# Minibinder variants against a Pseudomonadaceae acyl-CoA thioesterase

The target was an acyl-CoA thioesterase from Pseudomonadaceae.

Target sequence: MTDTKGPLIYSTELPIRYGDMDSNQHVNNTRYYQYLEEARIEWLDGLGAHRRQVGQGLVLLTCTHHFLKPLFHPGTVIVELYAGVVGRTSLTLEHKMYSKGSPDLVGHGDVKMVWIDVASQRPIPVPDSVRAAMGAELLAAD

Starting binder: SPEEDALIDRLLDLRVQLARDPNDAAAIRAYIDGAKELVQMNGSPGTLAVEFPNGSSYVVEVEARN

Here is the predicted structure of the unmutated complex.
């Protein structure tokens, strides 16, 4: 049984750095969100939809994560991004996280993002390239 | 949905307010409450991380709706 709404759309491997660990010898929980951010930026950059477009911005409204297993240095984290619900201005990505070399799920969750006009700070439609990559016509059921 | 759209608009307004005054405790609380509500609408309870425009963050637990 899959606990994701849509297909896998991106996967990446990110190195765990020594400085990512806290005093308890585990990767600090705040670092998990940085790994997730890096994966999202890599995906968006590959689509030409990164935040550096003049006049358009991306706002991360929510990010949830269930911490199931710790991460350790040295190691490599695998982040998988799955297509979630796509609205007119908003987009949900679901994610799964693993430690490379283990089949065990380290964590999972989702993010909700909104595209905005930088000048007005108001929502704008999800870019066409992003919508296409999500398979939006198949996933945007109401 | 109209309810989700209104919540998103409110969260965006609060982000603008927090960019101007990052230590506005009432605005911080309002944003966290609204973000919890948005997570509950989408059915993804768990540990919610909220990152504000100044780079600060809060971590809260979101329970599933009854």
């Amino acid at each position: 049984m899959t606990d994701t709404k849509g297909p896998l759309i991106y996967s990446t491997e990110l190195p765990i750095r020594y400085g990512d660990m806290d005093s308890n010898q585990h990767v600090n929980n705040t670092r998990y969100y940085q790994y997730l951010e890096e994966a999202r930026i890599e995906w968006l950059d590959g689509l030409g939809a990164h935040r550096r477009q003049v006049g358009q911005g991306l706002v991360l409204l929510t990010c949830t994560h269930h911490f199931l297993k710790p991460l350790f240095h040295p190691g490599t984290v695998i982040v998988e991004l799955y297509a979630g619900v796509v609205g007119r201005t908003s987009l949900t990505l679901e994610h799964k996280m693993y430690s490379k070399g283990s089949p065990d799920l380290v964590g999972h969750g989702d993010v909700k993002m909104v595209w905005i006009d930088v000048a007005s700070q108001r929502p704008i439609p999800v870019p066409d390239s992003v919508r296409a990559a999500m398979g939006a016509e198949l996933l945007a059921a109401d | 949905s109209p309810e989700e759209d209104a919540l998103i608009d409110r969260l965006l307004d609060l982000r603008v307010q927090l960019a101007r005054d990052p230590n506005d405790a009432a605005a911080i609380r309002a944003y966290i409450d609204g973000a919890k509500e948005l997570v509950q609408m989408n059915g993804s309870p768990g540990t919610l991380a909220v990152e504000f425009p100044n780079g600060s963050s809060y971590v809260v637990e979101v329970e599933a709706r009854n």

All structures and changes in binding were computational predictions, and none was measured at the bench.

## The helical face

Against the running best, initially the starting binder, Asp9→Glu likely tied on binding. The longer side chain, on the binder's first helix, rested against target Pro123, which aspartate had only grazed. The extra contact brought no evident benefit, and Asp9 stayed.

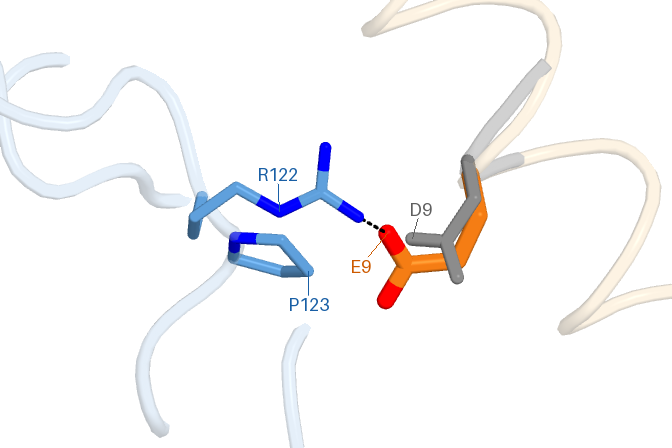
Asp9→Glu, with the old side chain in gray, the new one in orange, and target Arg122 and Pro123 in blue. These views use one predicted model apiece and draw its polar contacts as dashes; the discussion ignores those that don't recur across predictions.

The Asn42→Asp variant was predicted to be as effective a binder as the running best. On the second helix, a marginal contact with target Lys112 became a salt bridge. The cost of shedding water may have offset the attraction, and the replacement was not kept.

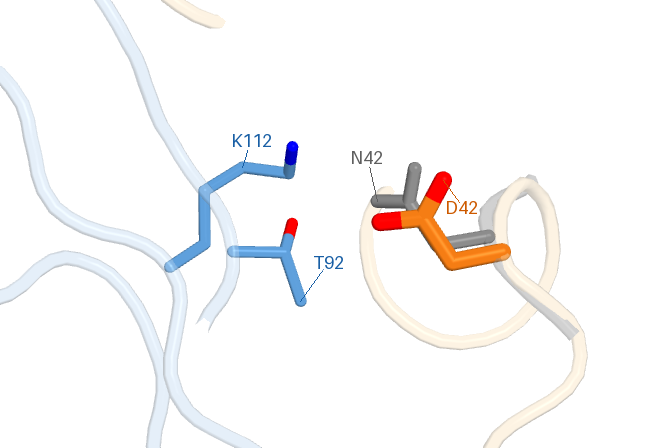
Asn42→Asp beside target Thr92 and Lys112.

Val39→Thr made an equivalent binder in the prediction and was set aside. Valine, also on the second helix, lay against target Thr62 and Thr64, whereas the similarly shaped but more polar threonine hardly reached them. Snug packing here seemed to matter little.

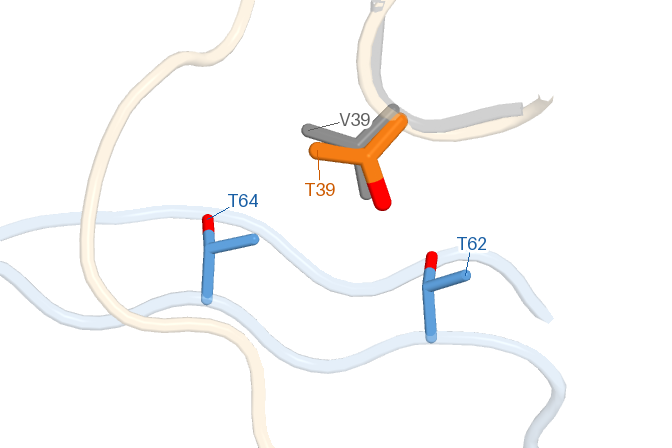
Val39→Thr with target Thr62 and Thr64.

Predicted affinity was essentially unaltered by Arg15→Lys. Both residues leaned from the first helix onto target Val59, presumably because each had a long aliphatic stem to offer that hydrophobic side chain. Arg15 remained.

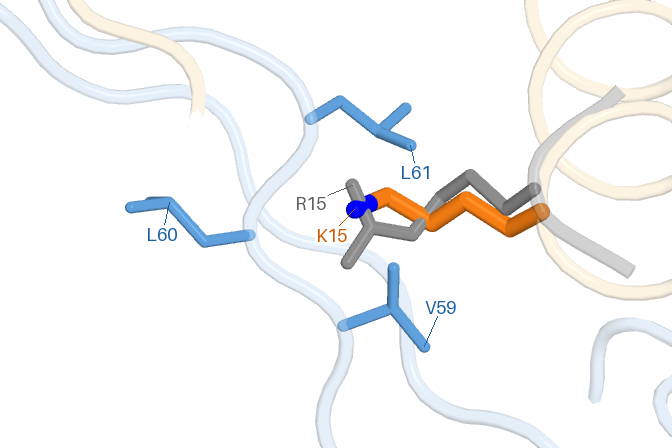
Arg15→Lys near target Val59, Leu60 and Leu61.

Glu4→Trp kept the modelled grip about as it was. Near the start of the first helix, glutamate had formed a salt bridge with target Lys112. Tryptophan instead lay against that lysine and hydrogen-bonded to target Ser90. The trade was apparently even, and Glu4 stayed.

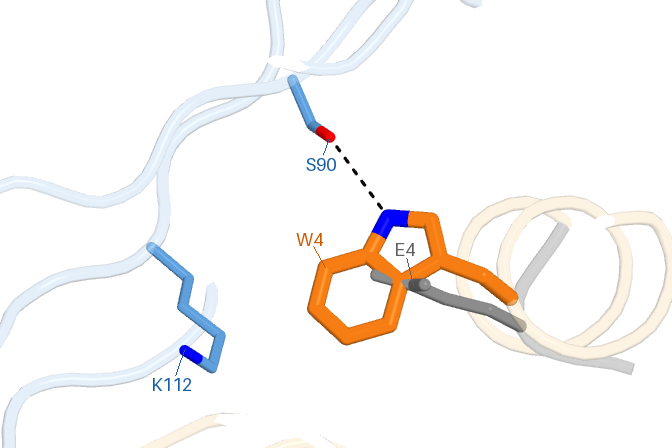
Glu4→Trp with target Ser90 and Lys112.

## The first strand

Against the running best, Ala49→Leu likely won on binding by a wide margin, and it was carried forward. Both residues made a backbone hydrogen bond to the main chain of target Cys63, pairing the binder's first strand with a target strand, and both touched target Tyr33 on a nearby helix. Since the partners did not change, they alone did not explain the gain. Leucine plausibly covered more of the aromatic ring than alanine's methyl group could.

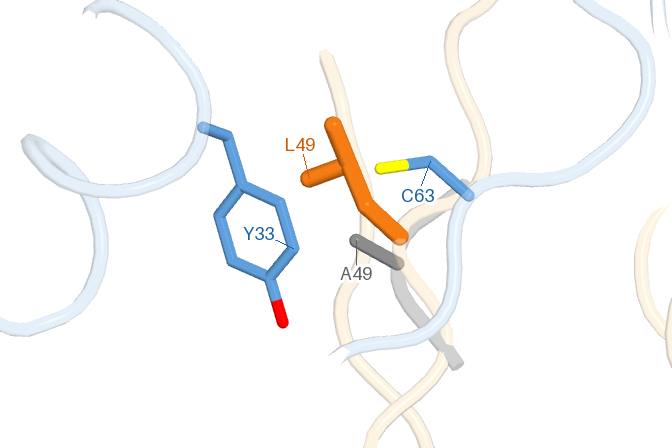
Ala49→Leu with target Tyr33 and Cys63.

## Along the two helices

As a variant of the new running best, Leu12→Ile was predicted to bind about equally well. Leucine, on the first helix, met a hydrophobic patch formed by target Val59, Ile116 and Pro123. Isoleucine lost Ile116 but held the others, which apparently sufficed. Leu12 was retained.

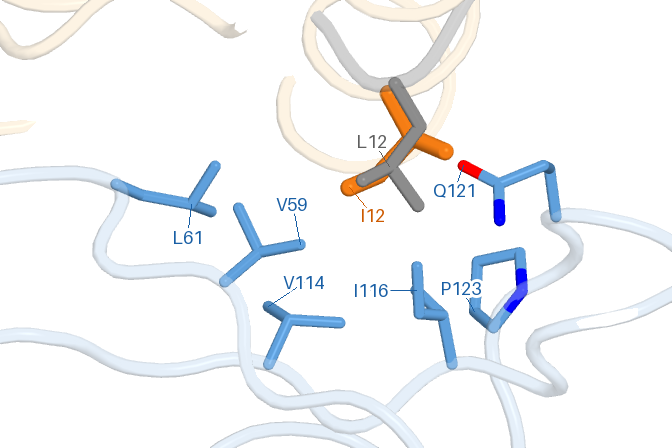
Leu12→Ile among target Val59, Leu61, Val114, Ile116, Gln121 and Pro123.

Tyr31→Ala made a far poorer binder in the prediction and was dropped. Tyrosine, on the second helix, only brushed target Leu60 and Leu61, and alanine had no lasting contact. So light a touch hardly accounted for the loss. The ring may also have supported the binder's own core.

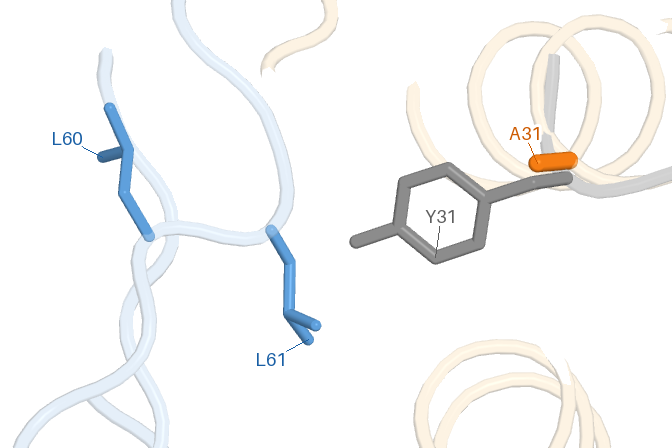
Tyr31→Ala beside target Leu60 and Leu61.

Computed affinity was compromised by Ile8→Tyr, so Ile8 stayed. Isoleucine, on the first helix, sat against target Leu61 and Val114. Tyrosine kept both, reached target Ser90 and Lys112, and hydrogen-bonded to target Thr89.

Other contacts shifted too. Binder Val16, Tyr31 and Glu51 settled against target Arg122, Leu61 and Leu60, respectively, but binder Leu12 left target Val59 and Ile116, and binder Asp9 lost the salt bridge it made to target Arg122 in the running best. The bulky ring probably displaced the helix, costing more than the new contacts returned.

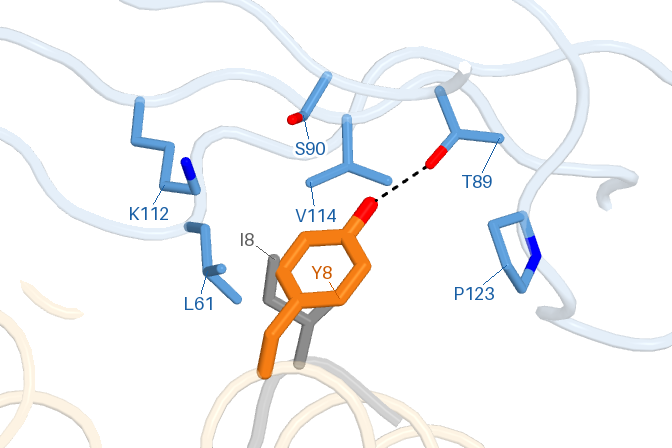
Ile8→Tyr among target Leu61, Thr89, Ser90, Lys112, Val114 and Pro123.

Asp13→Pro greatly loosened the predicted grip and was discarded. Aspartate had formed a salt bridge with target Arg122, while proline found no stable partner. Binder Asp9 also lost that arginine, and binder Leu38 left target Thr62. A new hydrogen bond from binder Glu4 to target Ser90 and a salt bridge from binder Asp5 to target Arg88 did not compensate. Proline, lacking an amide hydrogen, probably distorted the first helix as well as removing a charge.

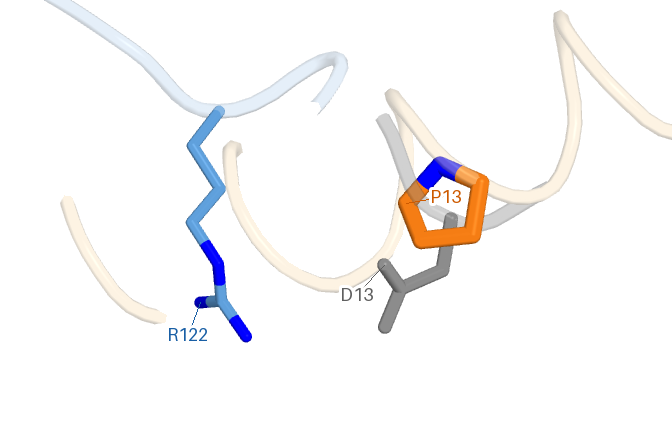
Asp13→Pro with target Arg122.

Against the running best, Tyr31→Asp likely lost heavily on binding and was not kept. Like alanine, aspartate gave up the faint contact with target Leu60 and Leu61. Binder Arg15 moved off target Val59 to hydrogen-bond with the backbone of those leucines, and binder Glu51 no longer lay near the like-charged target Glu37. Together, the two replacements at position 31 suggested a need for a large, mostly nonpolar side chain.

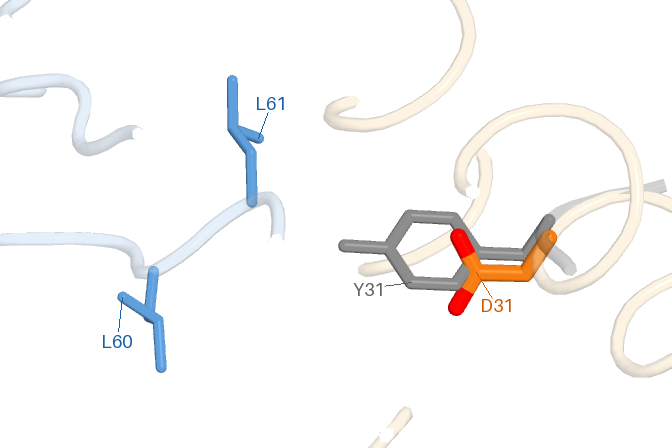
Tyr31→Asp beside target Leu60 and Leu61.

The Arg15→Ile variant was predicted to be a much weaker binder, and Arg15 stayed. Arginine had rested on target Val59, whereas isoleucine only skimmed it and target Leu61. The repulsive pairing of binder Glu51 with target Glu37 again disappeared, without rescuing the variant. Given that lysine had been tolerated, the shorter, β-branched isoleucine probably lacked the necessary reach.

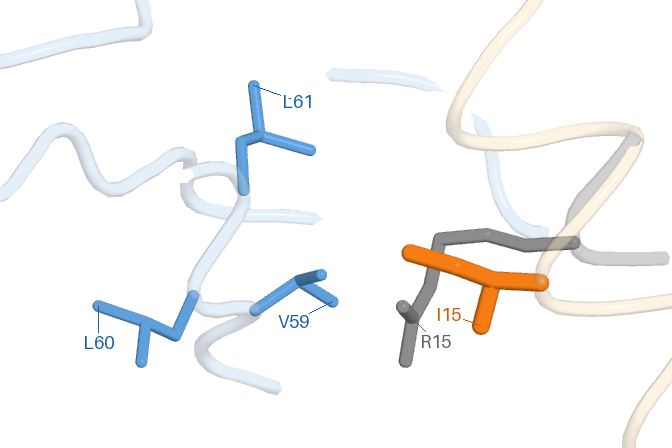
Arg15→Ile near target Val59, Leu60 and Leu61.

## The loop and the second strand

Relative to the running best, Gly46→Ser made a far poorer binder in the prediction and was rejected. Glycine, in the loop before the first strand, lightly touched target His65 and His66. Serine pressed against target Thr64, while binder Leu48 lost that threonine. The hydrogen bond from binder Ser44 to target Asp110 and the salt bridge from binder Asp9 to target Arg122 also went. The loop may have needed glycine's small size or unusual backbone angles.

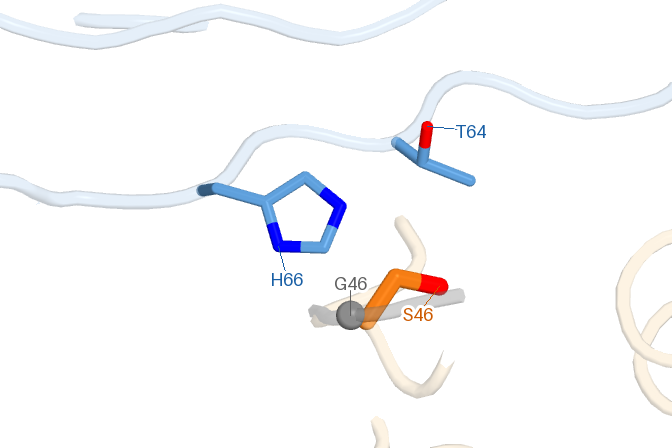
Gly46→Ser with target Thr64 and His66.

Predicted affinity improved with Val59→Leu in the binder's second strand, and this variant became the running best. Valine had made no consistent contact with the target, but leucine reached target Thr30 and Tyr33. Its extra length probably extended the nonpolar packing around the tyrosine already met by binder Leu49.

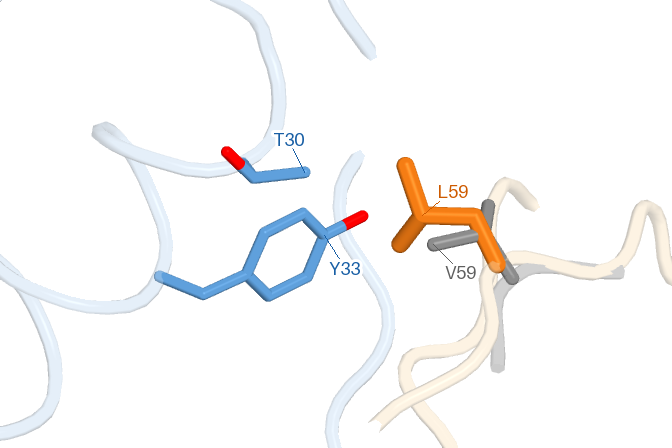
Binder Val59→Leu with target Thr30 and Tyr33.

Pro45→Ser tightened the modelled grip and was carried forward. Proline, in the loop, had made a backbone hydrogen bond to target His66. Serine kept it, added another to target Thr64, and bonded to His66 through its side chain too. A hydroxyl group and a less constrained backbone plausibly suited this polar stretch of the target strand.

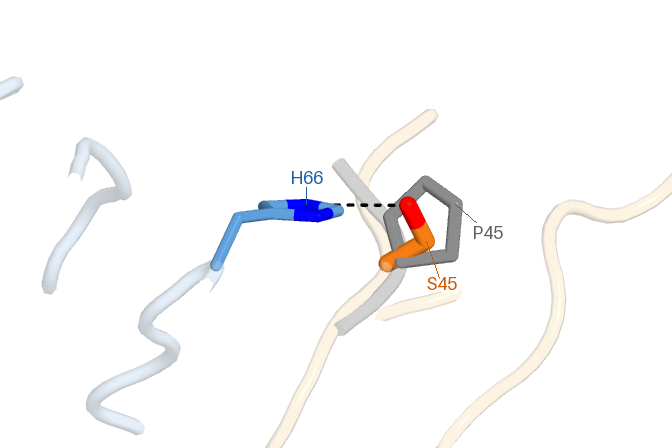
Pro45→Ser beside target His66.

## The first helix

Tried again on the current running best, Asp9→Glu likely tied on binding. Both acids formed a salt bridge with target Arg122, and glutamate also lay against target Pro123. Binder Ile8 gained contact with target Val114, but binder Leu11 lost target Leu61 and binder Asp13 lost its bridge to Arg122. These changes apparently cancelled, and Asp9 stayed.

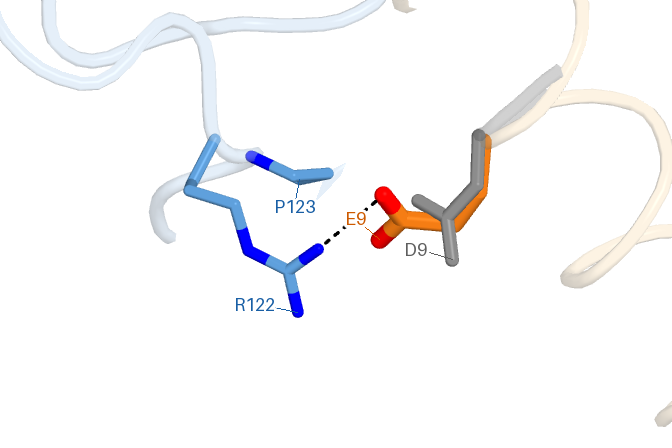
Asp9→Glu with target Arg122 and Pro123.

The Arg15→Phe variant was predicted to be an equally effective binder and was not adopted. Phenylalanine preserved the packing against target Val59, although binder Leu11 slipped off target Leu61. Taken with the lysine and isoleucine variants, this suggested that reaching that valine mattered more than carrying a positive charge.

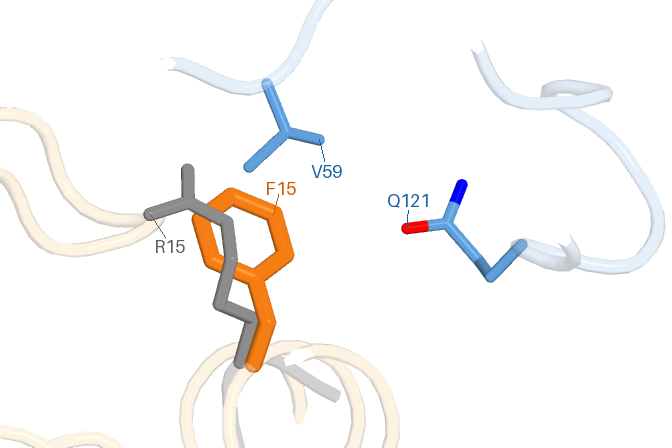
Arg15→Phe near target Val59 and Gln121.

## The whole interface

The best design overall combined Ala49→Leu, Val59→Leu and Pro45→Ser. It was predicted to bind far better than the starting binder, and its interface was modelled with confidence.

Final binder: SPEEDALIDRLLDLRVQLARDPNDAAAIRAYIDGAKELVQMNGSSGTLLVEFPNGSSYLVEVEARN

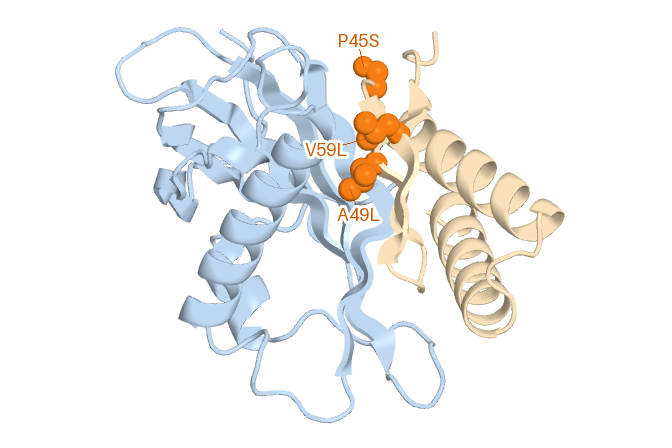
The final complex, with the target in pale blue, the binder in pale orange, and the side chains that differ from the start as orange spheres.

The predictions favored a binder strand paired with the backbone of target Cys63 and His65, with leucine-sized hydrophobic side chains at binder positions 49 and 59 against target Tyr33. In the binder's loop, they favored serine at 45, hydrogen-bonding to target Thr64 and His66, followed by glycine at 46.

On the helices, they favored aliphatic residues at binder positions 8 and 12 against the patch around target Val59 and Leu61, and a side chain at 15 long enough to reach that valine, whether charged or aromatic. The best design also kept binder Tyr31 and acids at 9 and 13 facing target Arg122.

New contacts with target Lys112 or Pro123 brought no predicted gain by themselves. The binder replacements to avoid were a bulky ring at 8, proline within the helix at 13, a short branched residue at 15, a small or acidic one at 31, and even a side chain as modest as serine's at 46.